# Substitutions in a nanobody against a MerR-type helix-turn-helix protein

A glutamate on one helix of the target accepts hydrogen bonds from a stretch of the nanobody's CDR2 backbone, and the rest of the site spreads over nearby strands and loops. The target is an HTH merR-type domain-containing protein from Actinomycetota.

Target sequence: MNPIDVPTEWNDSALLTFEEFCALIHIPQRTVRDWRRRGVGPRFWRFNGTGRLYTTVAEVRRFTNPVNASR

Starting nanobody: EVQLVESGGGLVQPGGSLRLSCAASGYTVSSLANGWYRQAPGKGREFVAAIFLLGFTHYADSVKGRFTISRDNSKNTVYLQMNSLRAEDTAVYYCAALYGPGDEGSYWGQGTQVTVSS

Computed backbone of the complex, before any changes:
Amino acid sequence: MNPIDVPTEWNDSALLTFEEFCALIHIPQRTVRDWRRRGVGPRFWRFNGTGRLYTTVAEVRRFTNPVNASR
Amino acid sequence: EVQLVESGGGLVQPGGSLRLSCAASGYTVSSLANGWYRQAPGKGREFVAAIFLLGFTHYADSVKGRFTISRDNSKNTVYLQMNSLRAEDTAVYYCAALYGPGDEGSYWGQGTQVTVSS
């Protein structure tokens, strides 16, 4: 599998939707929903009273970094 | 320094259209999520629309199908196209650069008035 390319210019606090995260890492949404049910993967929060899920670039970088992920 | 400057507001009749612009400086609009909020007199600030890093968008239910958020990275500008305007859309519209985790943007423009009136 090719490494996930998280652009260096993205701010660590910048927001990605749940759908964007799945698209970025090339994993189906149903699989990532299963990760969430099992308490694994990056952290997600509810956005601004809408109930929609988002994560931060910092969480994605931690999740996709081979050193951090392999621990 | 991050600055956001809204423009394009004005007076428009019901059913009309307006396009709001948000010129950003001090950051690249493609490096953060960007959003539009609005505030009517005597009410709290209400979420309108957001565009995220890969171009996915969210809209408040009250504006779905009528408003479209977009951005032009070459002009470092975020837009809100507002169609089929109604009196209840009357508000000051604010552009925001959105930071997380949290539910409010870290940087806001000064706002632009939109008035929908016959």

All structures and effects on binding described here are computed, not measured. Numbering is sequential along each chain rather than by an antibody scheme. Each mutant is made from, and compared with, the reference: the best design so far, initially the starting nanobody.

Mutant 1. The predicted outcome of S30F with L32V, both in CDR1, is no real change in binding. Serine and phenylalanine alike only graze target W10, while valine keeps leucine's contacts with target N11 and A14. A smaller nonpolar side chain seems sufficient at position 32. The reference stays.

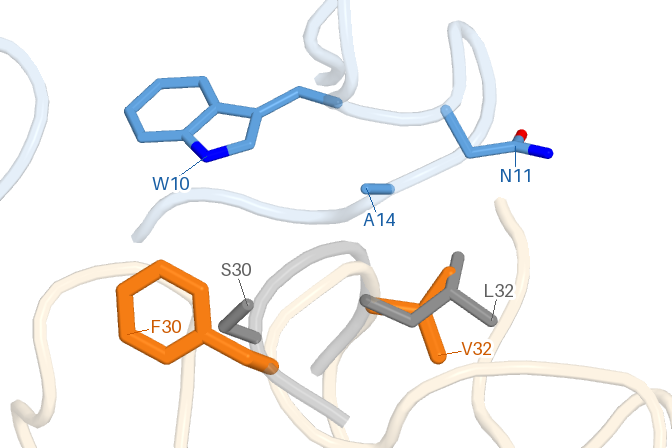
S30F and L32V near target W10, N11 and A14, with old side chains gray, new ones orange and target residues blue. Throughout, dashed lines are the polar contacts of just the one model drawn; some don't hold up in repeat predictions, and the text doesn't count them.

Mutant 2. The binder is changed by F52R in CDR2, and what follows is a severe impairment of predicted binding. F52 lies against target L15, T17 and F47, whereas the mutant cannot be placed reliably. A charge is probably costly to bury on this largely nonpolar patch, and F52 is kept.

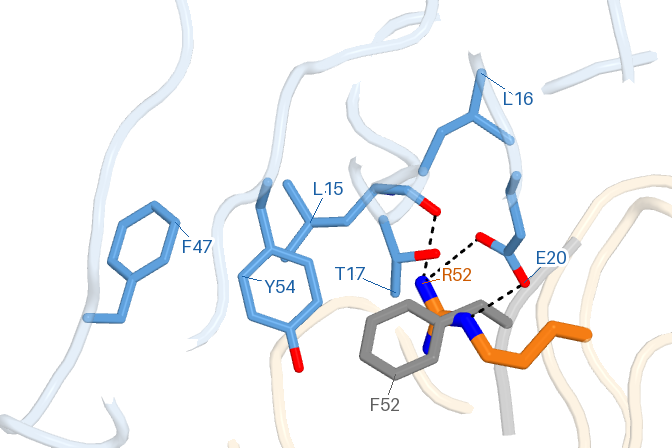
F52R with target L15, T17 and F47.

Mutant 3. What L53I in CDR2 and Y99I in CDR3 produce is essentially unaltered modelled binding. I53 still touches target W10 and L16, loses A14, and trades a backbone hydrogen bond to target E20 for one to L15. I99 meets target S13 as tyrosine does. Neither substitution is carried forward.

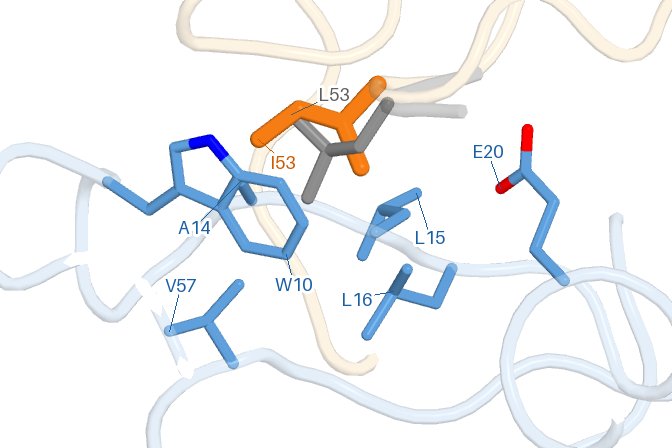
L53I among target W10, A14, L15, L16 and E20.

Mutant 4. Between the reference and the CDR1 mutant with S31A and A33L, the better predicted binder is the reference, by far. There, S31 bonds backbone to backbone with target N11, and A33 rests on target L15. The mutant has no dependable binding position. Because alanine retains the backbone groups of S31, crowding by leucine is the likelier cause.

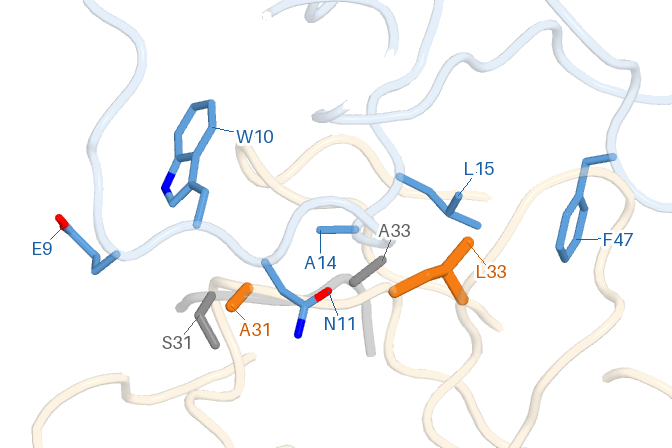
S31A and A33L near target N11, A14 and L15.

Mutant 5. Applied to CDR2 of the reference, L53M with F56I favors binding in the model. M53 keeps leucine's contacts with target W10, A14, L16 and E20 and adds a backbone hydrogen bond with target L15. I56 retains target E19 and E20 and also reaches T17. Either could contribute, and this double mutant becomes the reference.

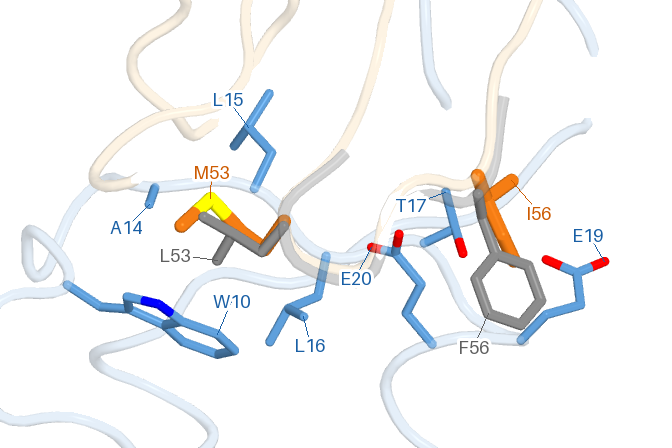
L53M and F56I with target W10, L15, T17, E19 and E20.

Mutant 6. The outcome of A33V is a large loss of predicted binding. Alanine's methyl group sits against target L15, and with valine no credible complex emerges. Together with mutant 4, this suggests a space too tight for larger side chains, even nonpolar ones. A33 stays.

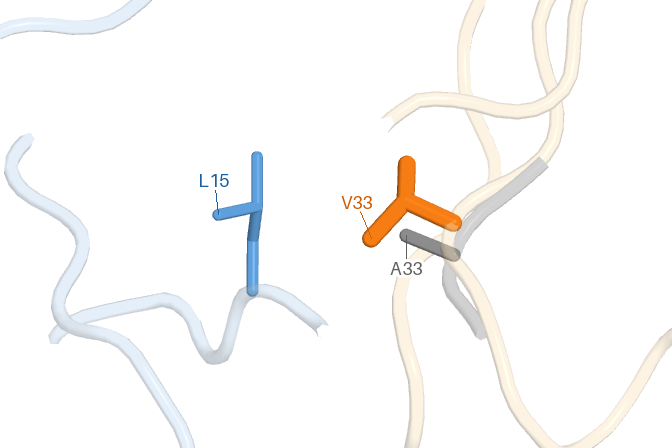
A33V beside target L15.

Mutant 7. The binder is changed by F52L in CDR2 and G100S in CDR3, and computed binding is severely impaired. In the reference, F52 covers target L15, T17 and F47, and G100 bonds to the backbone of target S13. The mutant's placement is uncertain. Leucine may fill the ring's space poorly, or serine may distort the loop. Both are dropped.

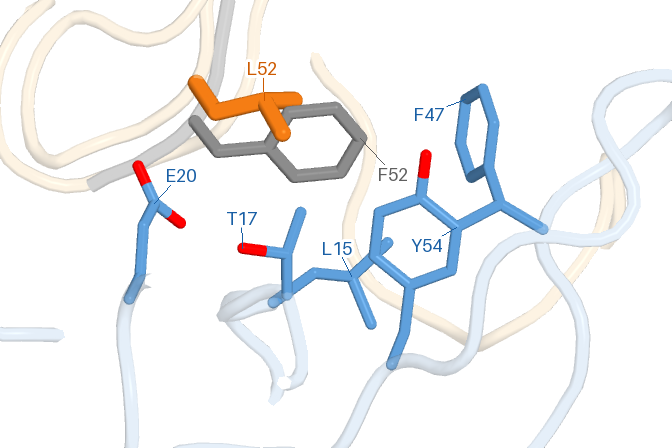
F52L with target L15, T17 and F47.

Mutant 8. What A50I in CDR2 produces is tighter predicted binding. Both side chains touch target F47, but isoleucine offers the ring more nonpolar surface and probably fills spare room. Its neighbours adjust, with binder M53 now also resting on target L15. I50 joins the reference.

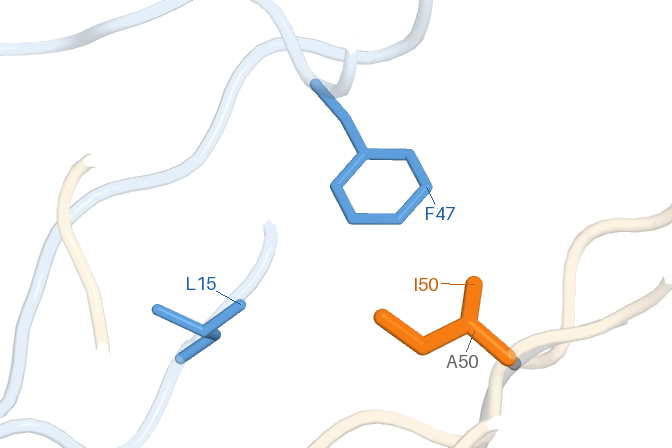
A50I beside target L15 and F47.

Mutant 9. Of the reference and the CDR2 mutant H58D, the better modelled binder is the mutant. Histidine only brushes target R52, whereas aspartate forms a salt bridge with it and a hydrogen bond to target T50. A carboxylate appears well matched to this pairing of positive charge and hydroxyl group. D58 is carried forward.

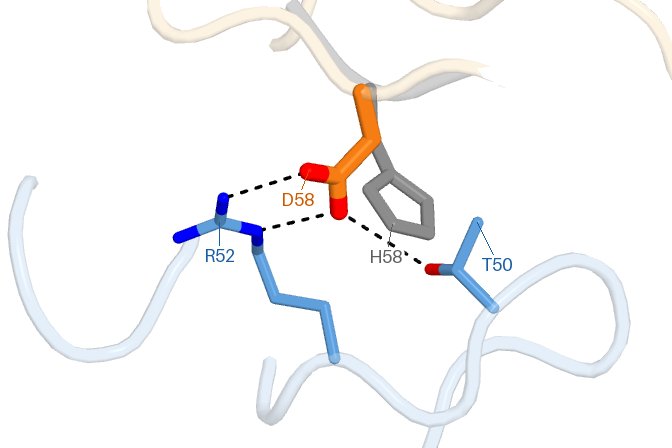
H58D with target T50 and R52.

Mutant 10. Applied to the new reference, D58L with G102A in CDR3 disfavors predicted binding. Leucine touches target F47 and R52 but gives up the salt bridge and the hydrogen bond to target T50. A102 loses glycine's backbone bond to target Y54, although binder P101 picks one up. The lost charge pair is a plausible cause, but the effects are not separated. The reference stands.

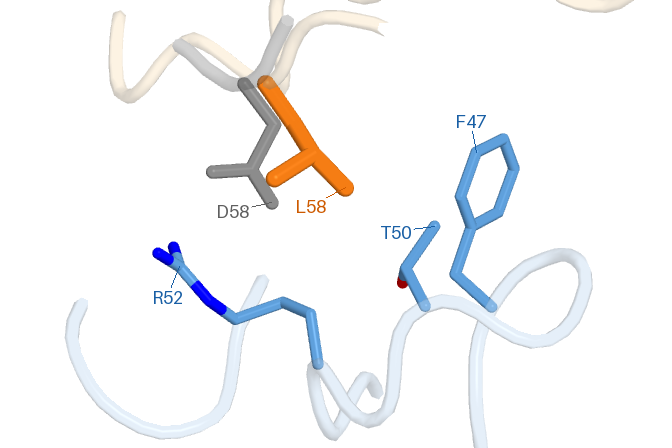
D58L with target F47, T50 and R52.

Mutant 11. The computed outcome of S30F alone is no real change in binding. As in mutant 1, either residue scarcely reaches target W10, so the ring presumably has little to bury itself against. S30 remains.

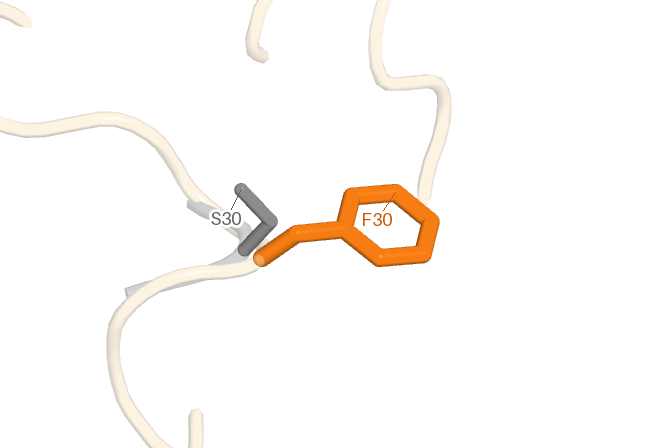
S30F, with no target residue close enough to be drawn.

Mutant 12. The binder is changed by L32Q, and what follows is impaired binding in the model. Glutamine keeps the contacts with target N11 and A14 and adds hydrogen bonds to target N11 and S13, so these contacts do not explain the loss. Perhaps the bonds fail to repay the cost of stripping water from the amide, a cost leucine and valine avoid. L32 stays.

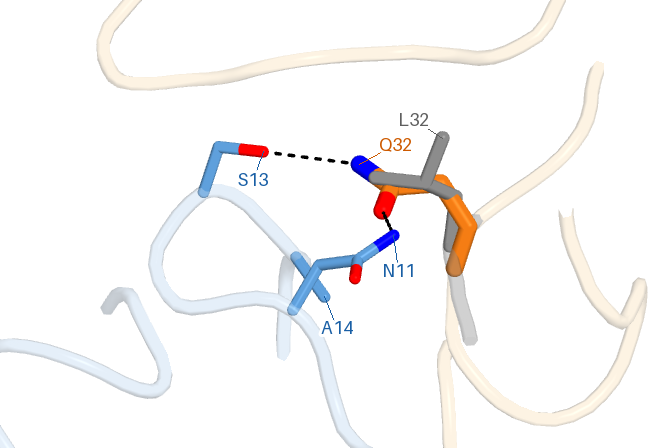
L32Q with target N11, S13 and A14.

Mutant 13. What I56F and G100S produce together is weaker predicted binding. F56 keeps isoleucine's contacts with target T17 and E20 and also touches target R52, while S100 loses glycine's backbone bond with target S13. Glycine may allow a loop shape that serine resists, though the ring at 56 could share the blame. Neither is kept.

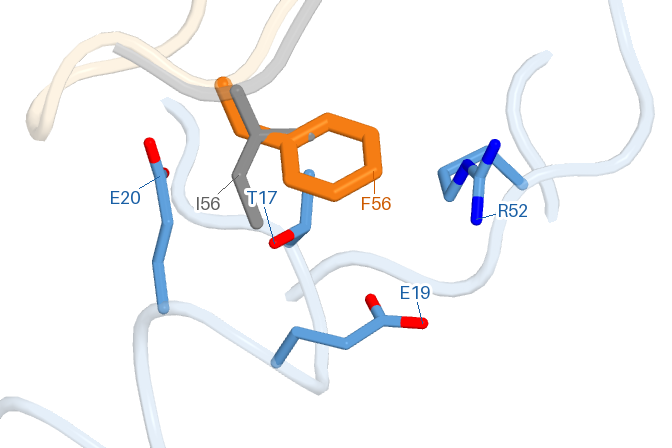
I56F with target T17, E19, E20 and R52.

Mutant 14. Between the reference and the mutant with F52D and the CDR3 substitution P101W, the reference is expected to bind far better. Its F52 contacts target L15, T17, F47 and R52, and its P101 lies against target W45 and T56. The mutant yields no trustworthy arrangement. A buried charge, an oversized ring in place of proline, or both could be responsible.

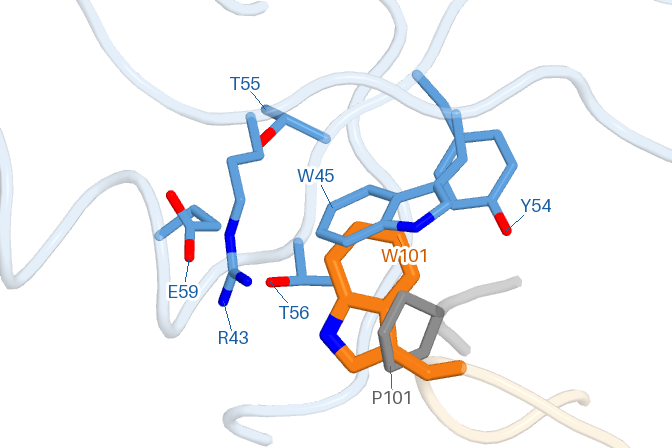
P101W laid onto the reference pose, near target W45, Y54 and T56.

Mutant 15. Applied to the reference, M53L is about neutral for predicted binding. Leucine keeps target W10, A14 and L16 and the backbone bond with L15, while losing the packing against L15 and the bond to E20. This hints that F56I drives the gain in mutant 5, although the surrounding sequence now differs. M53 stays.

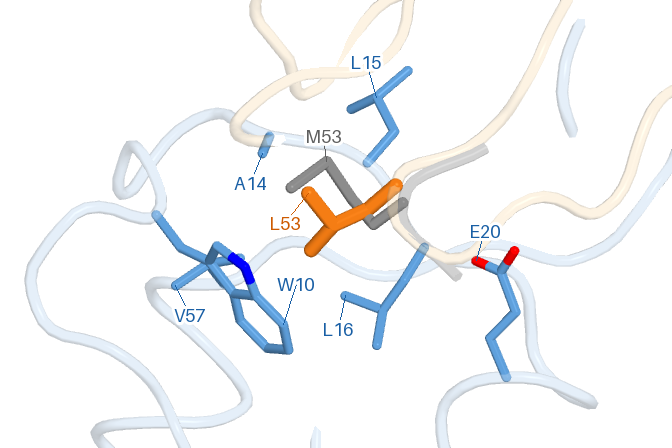
M53L among target W10, A14, L15, L16 and E20.

Mutant 16. The outcome of Y99L in CDR3 is no real change in modelled binding. Leucine touches target S13 just as tyrosine does, and as isoleucine does in mutant 3, so the aromatic ring seems dispensable. The reference is unchanged.

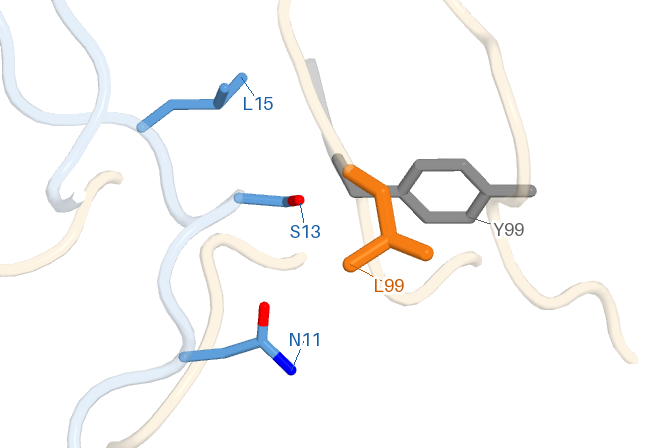
Y99L near target N11, S13 and L15.

The best design overall is mutant 9, which carries A50I, L53M, F56I and H58D. Its interface is modelled with confidence, and it is predicted to bind far better than the starting nanobody.

Final sequence: EVQLVESGGGLVQPGGSLRLSCAASGYTVSSLANGWYRQAPGKGREFVAIIFMLGITDYADSVKGRFTISRDNSKNTVYLQMNSLRAEDTAVYYCAALYGPGDEGSYWGQGTQVTVSS

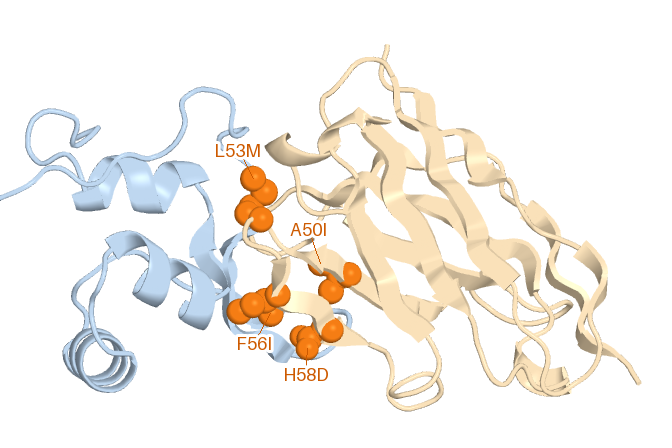
The final complex, with the target pale blue, the binder pale orange and side chains that differ from the start as orange spheres.

Against this target, the predictions favor a largely nonpolar CDR2 with a well-placed negative charge. That means phenylalanine at binder position 52 over target L15, T17 and F47, isoleucine at 50 against target F47, and aspartate at 58 facing target T50 and R52. Methionine, leucine or isoleucine serves at binder position 53, and isoleucine is probably preferable to phenylalanine at 56. The backbone from 53 to 56 supplies the hydrogen bonds to target E20.

In the other loops, the predictions favor a small alanine at 33 and a nonpolar residue at 32. Keeping binder G100, P101 and G102 against target S13, W45 and Y54 is prudent, although each is changed only alongside another substitution. Binder positions 30 and 99 tolerate the replacements tried. The things to avoid are charge at 52, bulk at 33, a polar amide at 32 and, probably, losing the carboxylate at 58.